An arginine, set between a phenylalanine and a tyrosine in the sequence, is the most distinctive residue of this site. Its charged tip can donate hydrogen bonds, while its long stem offers a surface to pack against. It sits on a strand of our target, a WYL domain-containing protein from Eubacteriales, and the sequence here may be just one domain of that protein.

The target sequence: MKVLRKPIEAIVFFDLEGNPVPVRFRYLDDRSELITVKVDRVIKKELDKFAGNRMLKFTCQTRIGNLVKPFELRFEIDTSRWYIYKI

The binder is a nanobody (VHH), which starts as: QVQLVESGGALVQPGGSLRLSCAASGFTSSIYVTRWYRQAPGKEREWVAGIYDRSGSTSYEDSVEGRFTISRDDARNTVYLQMNSLKPEDTAVYYCAAIEPTLDFSNRYYWGQGTQVTVSS

Here is the predicted structure of the unmutated complex.
């Protein structure tokens, strides 16, 4: 699992209470390839208030063929920005 | 739609140089990235180099770094691959590809027809 802190573009579902649920995201990798990832499962959601910065941490999975690959997304509440943290 | 046309492929001797061109036409303002690939006979197509449309940042496959340079001429909507110190193992059909991000994240890839580079003594 590689640790990143990279801004991403995300498609997000917001429920009736306004809670974000990530659906898909994309980023450009080190070889300039546009990588799109489906969020097949959200295992866990946690609120993180590190140093006054409120972030939602999403522990997620995607299925690639027979492999289930874990990753972590973070949503910065005050800015509405999304990040991929672990791949 | 975006259309890509490669040109500049030729037969050259080892140690020689070539410049390949990838001319883009159509709605090119939406392109994020242009990339060069190559495919040698009997081998899988492999990535060679890429350039970000907005920043001009470049990246290279290890075996060509230092010998190949990717660049862009915005006025002509053309991406170049300058190939120096050519080796027989660089022999391949070279393709450019352009990536257009879409709102649904399905993304569009456009490919040129390819241009043949042959390096032989």
């Amino acid at each position: 699992m590689k640790v990143l802190r990279k801004p991403i573009e995300a498609i997000v579902f917001f429920d009736l209470e306004g809670n974000p649920v990530p659906v898909r995201f994309r980023y450009l990798d080190d070889r300039s390839e546009l990588i799109t990832v489906k969020v097949d499962r959200v295992i866990k959601k946690e609120l993180d208030k590190f140093a006054g910065n409120r972030m939602l941490k999403f522990t997620c999975q995607t299925r690639i063929g027979n492999l289930v690959k874990p990753f972590e997304l973070r949503f910065e509440i005050d800015t509405s920005r999304w990040y991929i943290y672990k791949i | 739609q975006v259309q890509l046309v490669e040109s500049g492929g030729a037969l050259v001797q080892p140690g020689g140089s070539l410049r390949l061109s990838c001319a883009a036409s159509g709605f090119t303002s939406s392109i994020y990235v242009t990339r060069w690939y190559r495919q040698a006979p009997g081998k899988e197509r492999e990535w060679v180099a890429g350039i970000y449309d907005r920043s001009g940042s470049t990246s290279y496959e290890d075996s060509v770094e230092g010998r190949f340079t990717i660049s862009r001429d915005d006025a002509r909507n053309t991406v170049y691959l300058q190939m120096n110190s050519l080796k027989p193992e660089d022999t391949a059909v070279y393709y450019c590809a352009a990536i257009e991000p879409t709102l649904d994240f399905s993304n569009r890839y456009y490919w040129g027809q390819g241009t043949q580079v042959t390096v032989s003594s």

Numbering runs sequentially along each chain, without an antibody numbering scheme. All the structures and binding outcomes here are computational estimates, and none has been measured. Each mutant carries mutations chosen by a script and is compared with the running best, from which it is made.

## Mutant 1: Tyr52Arg and Phe105His

With Tyr52Arg in CDR2 and Phe105His in CDR3, the predicted hold of the binder on the target loosens. Neither the starting design nor this mutant can be placed reliably on the target, so there are no contacts to explain the loss, and we cannot tell which mutation is responsible. The starting design remains the running best.

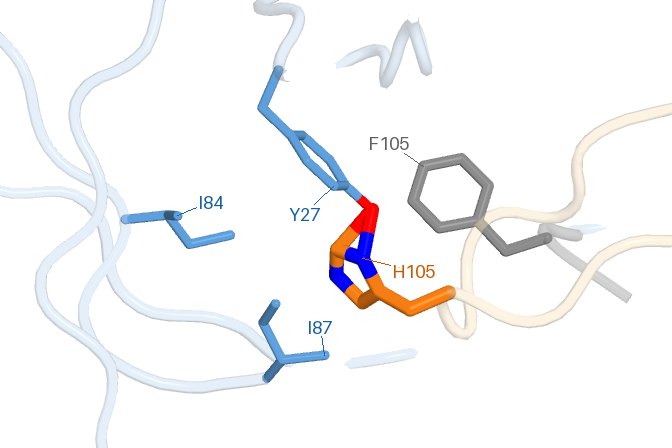
Phe105His near target Tyr27, Ile84 and Ile87, with the old binder laid onto the new pose, the old side chain gray, the new one orange and the target residues blue. In every panel, a dashed line is a polar contact in that particular model; some don't hold up in repeat predictions, and the text doesn't count them.

## Mutant 2: Ile99Asp

Next is Ile99Asp in CDR3; relative to the running best, predicted binding improves. Where the isoleucine version has no dependable placement, this one settles onto the target, with binder Asp99 lying against target Leu34 and hydrogen bonding to its backbone. A carboxylate can accept a hydrogen bond from a strand's exposed amide, which a hydrocarbon cannot, and that plausibly helps locate the loop. Asp99 is carried forward.

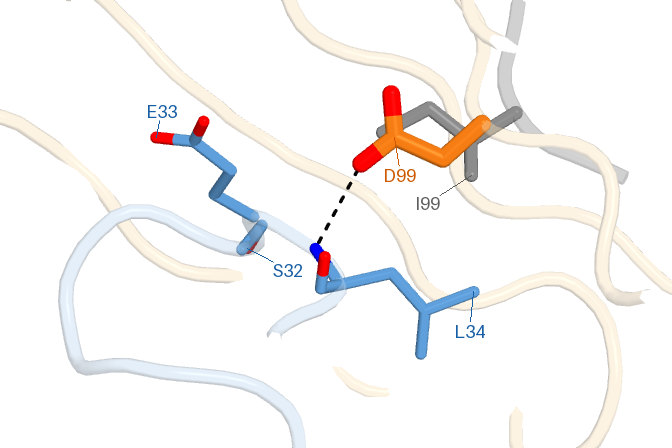
Ile99Asp with target Ser32, Glu33 and Leu34.

## Mutant 3: Asn107Gln

With Asn107Gln in CDR3, this binder is predicted to grip the target far worse. Binder Asn107 hydrogen bonds to target Arg26 and Thr36 and rests on Leu34, whereas the glutamine mutant has no well-defined binding mode. The amide group is the same and only a methylene is added, so I suspect that reach matters here, with the longer side chain overshooting its partners. Asn107 stays.

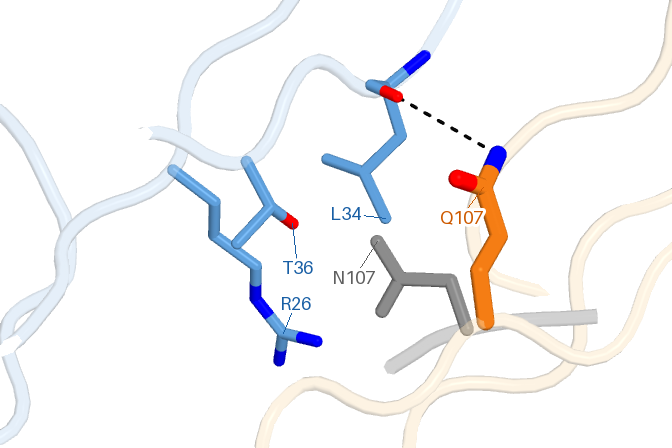
Asn107Gln with target Arg26, Leu34 and Thr36.

## Mutant 4: Phe105Glu

With Phe105Glu, the modelled hold on the target loosens sharply. In the running best, binder Phe105 lies across target Glu9, Ala10 and Ile11 on one strand and Arg24, Phe25 and Arg26 on another, while its backbone hydrogen bonds to target Thr36. With glutamate, the binder's placement becomes uncertain. The arginines might seem to invite an acid, but this patch probably acts as a packing surface, where covering a charge is costly. The mutation is dropped.

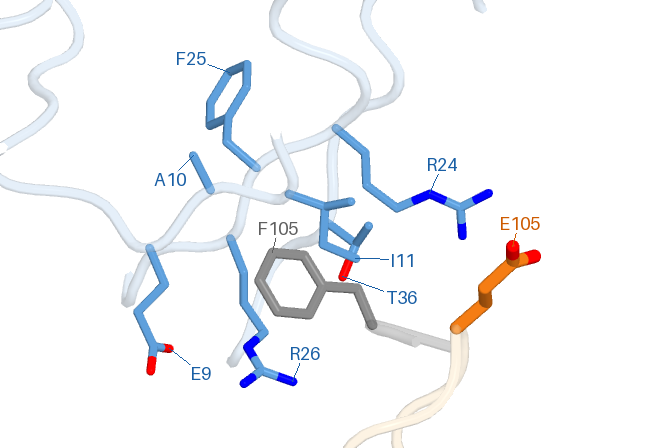
Phe105Glu, laid onto the earlier design's pose, with target Glu9, Ala10, Ile11, Arg24, Phe25, Arg26 and Thr36.

## Mutant 5: Asp99Lys and Thr102Gln

Asp99Lys and Thr102Gln come together in CDR3, and relative to the running best, computed binding deteriorates greatly. Beforehand, binder Asp99 bonds to the backbone of target Leu34, and the backbone of binder Thr102 bonds to target Arg26. Afterwards there is no trustworthy complex to inspect. Lysine cannot replace aspartate as a hydrogen bond acceptor, which is one likely cause, though the glutamine may contribute too. Neither is kept.

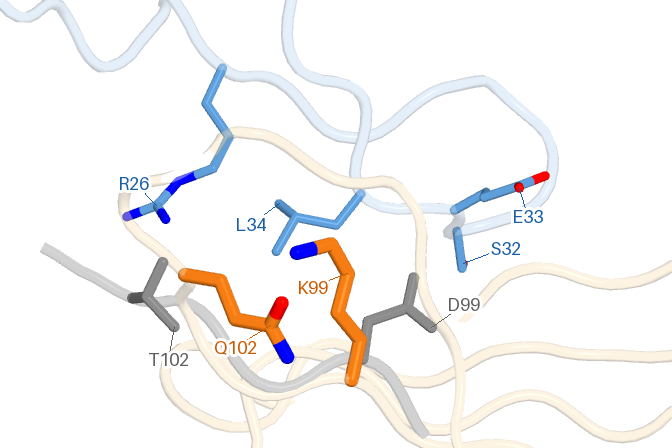
Asp99Lys and Thr102Gln, laid onto the earlier design's pose, with target Arg26, Ser32, Glu33 and Leu34.

## Mutant 6: Ser59Asp and Asn107Ser

With Ser59Asp in CDR2 and Asn107Ser in CDR3, the binder is expected to grip far worse. In the running best, binder Ser59 hydrogen bonds to target Ser32, and binder Asn107 bridges target Arg26 and Thr36. The mutant no longer docks convincingly. Serine may be too short for that bridge, much as glutamine may be too long, but its effect cannot be separated from that of the new charge at position 59. Both mutations are discarded.

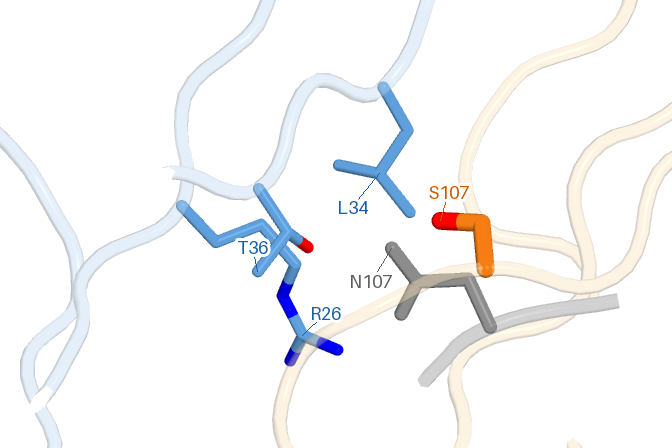
Asn107Ser, laid onto the earlier design's pose, with target Arg26, Leu34 and Thr36.

## Mutant 7: Thr102Glu

With Thr102Glu alone, the binder's predicted hold becomes much looser. Binder Thr102 meets target Arg26 through its backbone, a bond that glutamate could in principle keep, yet the mutant has no settled position on the target. The contacts do not explain this. Perhaps threonine helps shape the loop, or another acid is unwelcome near binder Asp99 and Asp104. Thr102 is retained.

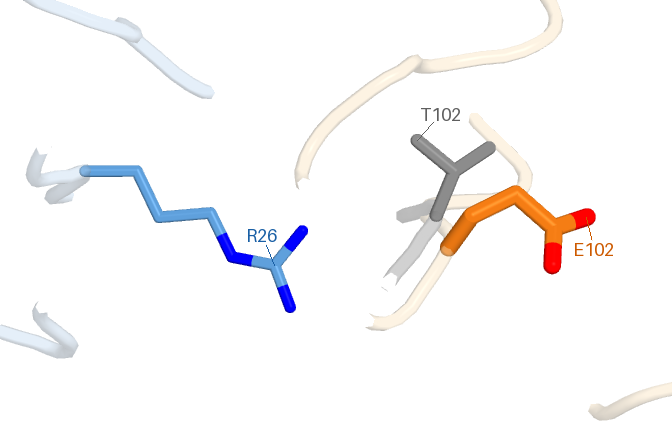
Thr102Glu with target Arg26.

## Mutant 8: Phe105Trp

For Phe105Trp, modelled binding deteriorates severely against the running best. The phenyl ring's broad contact with the target strands around Ile11 and Phe25 gives way to a complex too uncertain to read. Tryptophan is also aromatic and largely nonpolar, so those properties alone appear insufficient. Its larger, rigid ring system may simply not fit. The running best is unchanged.

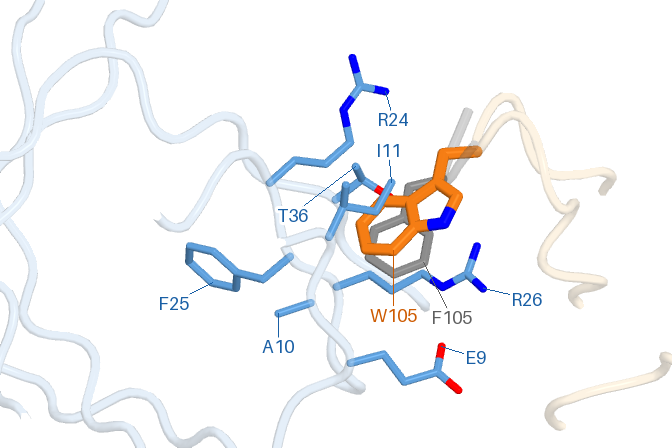
Phe105Trp with target Glu9, Ala10, Ile11, Arg24, Phe25, Arg26 and Thr36.

## Mutant 9: Phe105Met

With Phe105Met, this binder is predicted to grip the target about the same. Methionine covers the same target residues as phenylalanine, Glu9 to Ile11 and Arg24 to Arg26, and keeps the backbone hydrogen bond to target Thr36. Taken with glutamate and tryptophan, this suggests that the patch suits a nonpolar side chain of roughly this size, with or without a ring. As there is no clear gain, Phe105 stays.

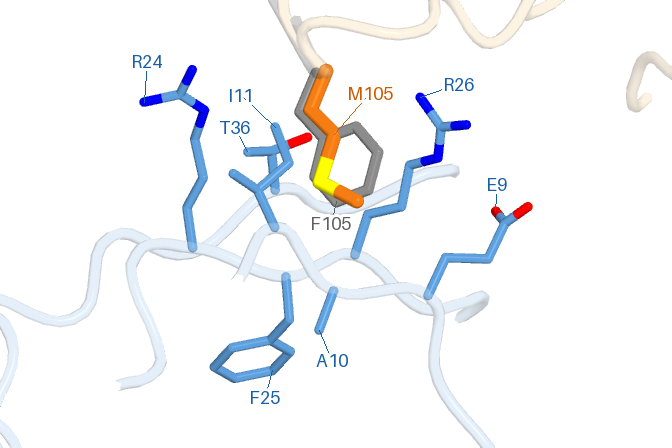
Phe105Met with target Glu9, Ala10, Ile11, Arg24, Phe25, Arg26 and Thr36.

## Mutant 10: Thr102Val and Asp104Asn

With Thr102Val and Asp104Asn in CDR3, the computed hold loosens a great deal. The original residues both bond through their backbones, binder Thr102 to target Arg26 and binder Asp104 to target Arg24, and the mutant cannot be positioned with any assurance. Each mutation nearly preserves shape, but one removes a hydroxyl and the other a charge. Either might disturb the loop or its attraction to the arginines, though the contacts do not settle it. Neither goes forward.

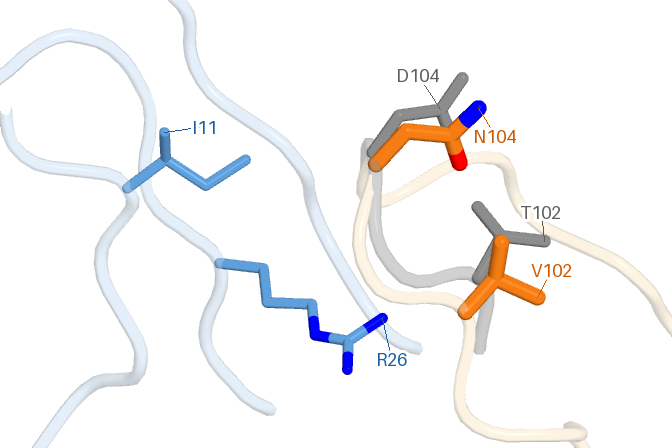
Asp104Asn and Thr102Val with target Ile11 and Arg26.

## Mutant 11: Asp99Arg and Thr102Val

Here Asp99Arg is paired with Thr102Val; relative to the running best, expected binding falls steeply. The bonds from binder Asp99 to target Leu34 and from binder Thr102 to target Arg26 can no longer be traced, because the docking is unreliable. As with lysine, a positive charge at position 99 may be a poor match for the backbone it faces. However, Thr102Val is also in the previous mutant, so arginine cannot be singled out. Both are left behind.

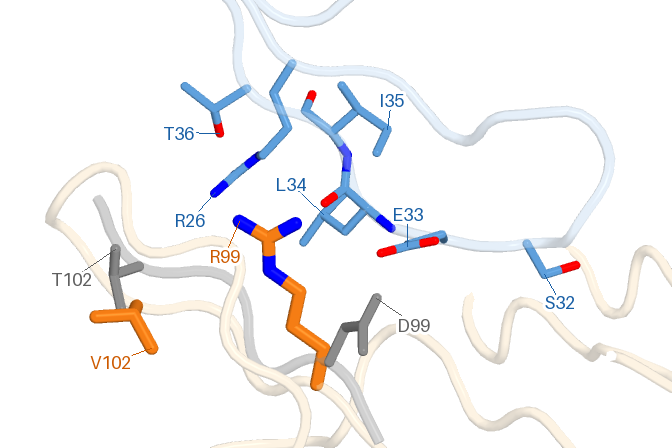
Asp99Arg and Thr102Val, laid onto the earlier design's pose, with target Arg26 and Ser32 through Thr36.

## Mutant 12: Tyr52Asp and Asp53Glu

With Tyr52Asp and Asp53Glu in CDR2, the predicted hold on the target tightens. Binder residue 52 touches target Leu28 as either tyrosine or aspartate, and binder residue 53 makes no lasting contact in either form, so the contacts offer little explanation. The added negative charge might complement a site that includes target Arg24, Arg26 and Arg31, but that is conjecture, and neither mutation is tested alone. Both enter the running best.

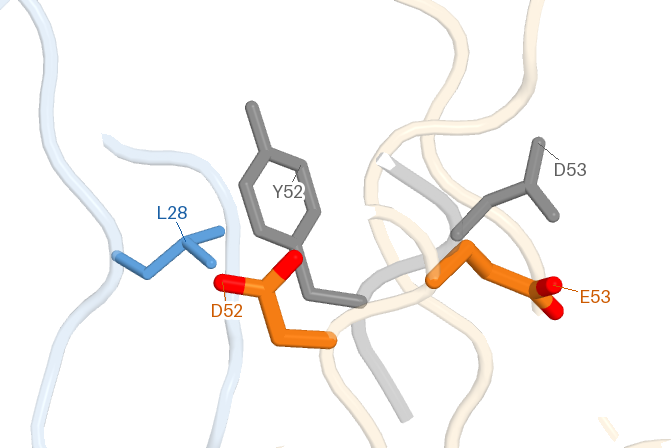
Tyr52Asp and Asp53Glu with target Leu28.

## Mutant 13: Asp99Leu

Next comes Asp99Leu, and against the running best, computed binding deteriorates. Leucine still leans on target Leu34 but loses the hydrogen bond to its backbone. The change also spreads: binder Tyr109 loses its own bond to that backbone, and the backbone of binder Phe105 lets go of target Thr36. Binder Arg35 shifts its hydrogen bond from the backbone of target Ser32 to that of Arg31.

Since leucine is close to aspartate in shape, this single mutation suggests that the carboxylate helps keep the surrounding hydrogen bonds aligned. That also fits aspartate's advantage over isoleucine. Asp99 is kept.

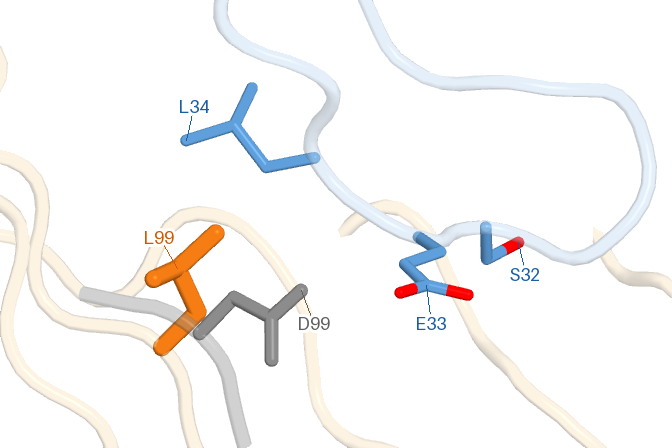
Asp99Leu with target Ser32, Glu33 and Leu34.

## Mutant 14: Tyr32Arg

With Tyr32Arg in CDR1, this binder is modelled as gripping the target better. Binder Tyr32 has no persistent contact with the target, whereas the arginine lies against target Leu28. No salt bridge appears, so my reading is that the long, flexible side chain reaches a nonpolar surface that the stiffer tyrosine misses. Arg32 joins the running best.

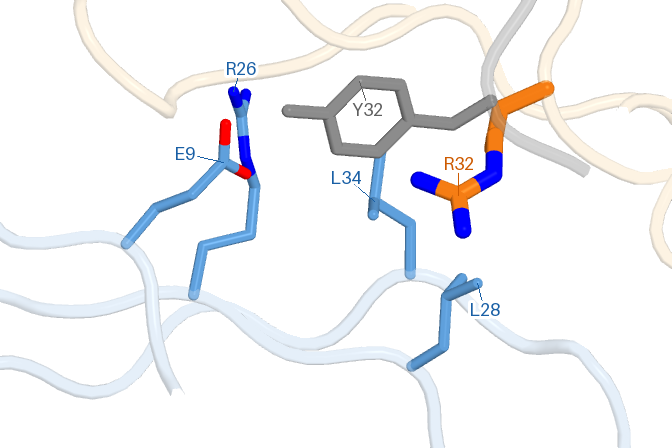
Tyr32Arg with target Glu9, Arg26, Leu28 and Leu34.

## Mutant 15: Val33Asp

With Val33Asp in CDR1, the expected hold slackens drastically. Binder Val33 nestles against target Leu28 and Ser32, and with aspartate there, no clear arrangement of the complex emerges. The likely trouble is that a small hydrophobic contact is replaced by a charge that must shed water to sit beside a leucine. Val33 remains.

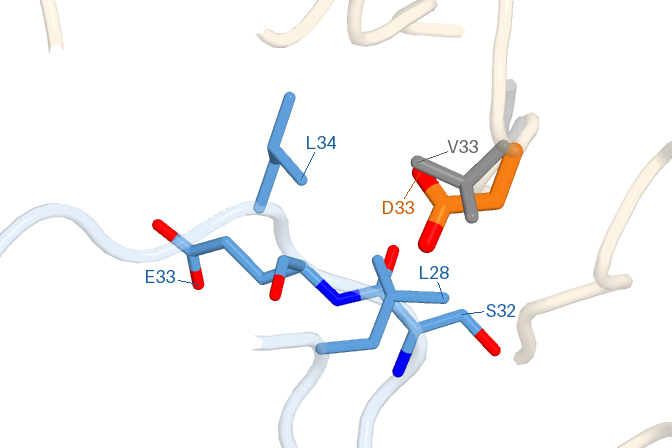
Val33Asp, laid onto the earlier design's pose, with target Leu28, Ser32, Glu33 and Leu34.

## Mutant 16: Arg32Ser

For Arg32Ser, predicted binding deteriorates greatly relative to the running best. The arginine's contact with target Leu28 is gone, and the serine only grazes target Leu34. Binder Asp52 regains contact with target Leu28, apparently without making up the loss. Serine is probably too short for this position, although the missing contact may not be the whole story, since tyrosine lacks it too. Arg32 stays.

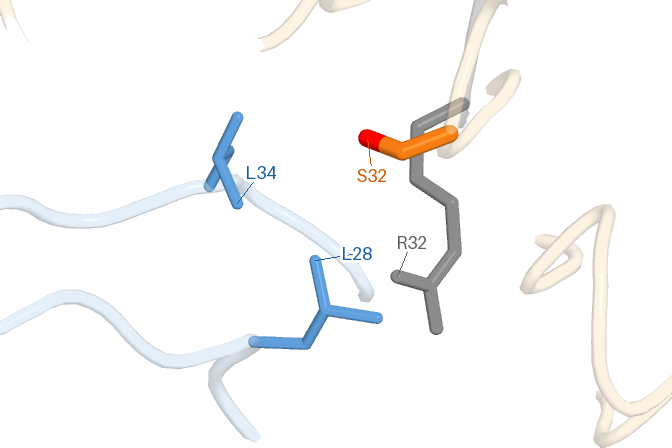
Arg32Ser with target Leu28 and Leu34.

## The best design and what the target wants

The best design of the series is mutant 14, which carries Tyr32Arg, Tyr52Asp, Asp53Glu and Ile99Asp. It is predicted to bind far better than the start, though the modelled interface is only moderately certain.

Its sequence: QVQLVESGGALVQPGGSLRLSCAASGFTSSIRVTRWYRQAPGKEREWVAGIDERSGSTSYEDSVEGRFTISRDDARNTVYLQMNSLKPEDTAVYYCAADEPTLDFSNRYYWGQGTQVTVSS

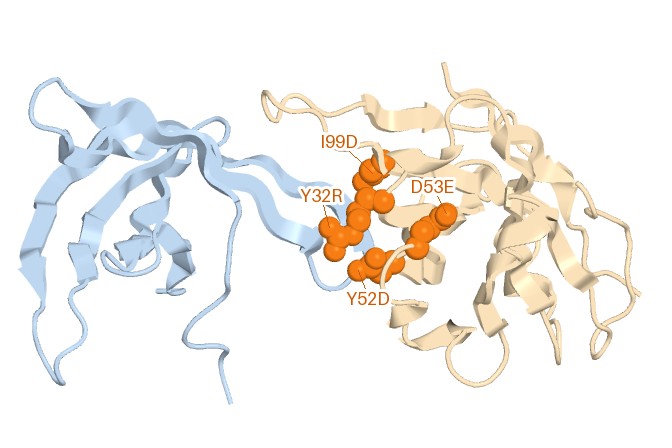
The whole final complex, with the target pale blue, the binder pale orange and the side chains that differ from the start as orange spheres.

The predictions favor a binder whose CDR3 meets the target's strands with closely fitted hydrogen bonds and a broad nonpolar contact. Aspartate is preferred at binder position 99, where it joins Tyr109 in bonding to the backbone of target Leu34, while binder Pro101 rests against the same residue. Asparagine suits position 107, between target Arg26 and Thr36. Position 105 takes phenylalanine or methionine, spread over the strands around target Ile11 and Phe25. Binder Thr102 and Asp104 are best left alone, even though they bond to the target arginines through their backbones.

Around target Leu28, the predictions favor a long side chain, arginine, at binder position 32 and a small hydrophobic one, valine, at 33. The Asp52 and Glu53 pair is also favored, for reasons the contacts leave open. Binder Arg35, framework Trp47 and Ser59 complete the final interface by bonding to the backbones of target Ser32, Arg31 and Asp30 respectively, though none is varied on its own.

The predictions argue against adding acids simply because the site is rich in arginine, as binder positions 33, 102 and 105 show. They also disfavor extra bulk at 105, extra length at 107, a short serine at 32 and a purely hydrocarbon side chain at 99. What they favor is nonpolar packing of the proper size, together with polar groups placed to meet the target's exposed backbone.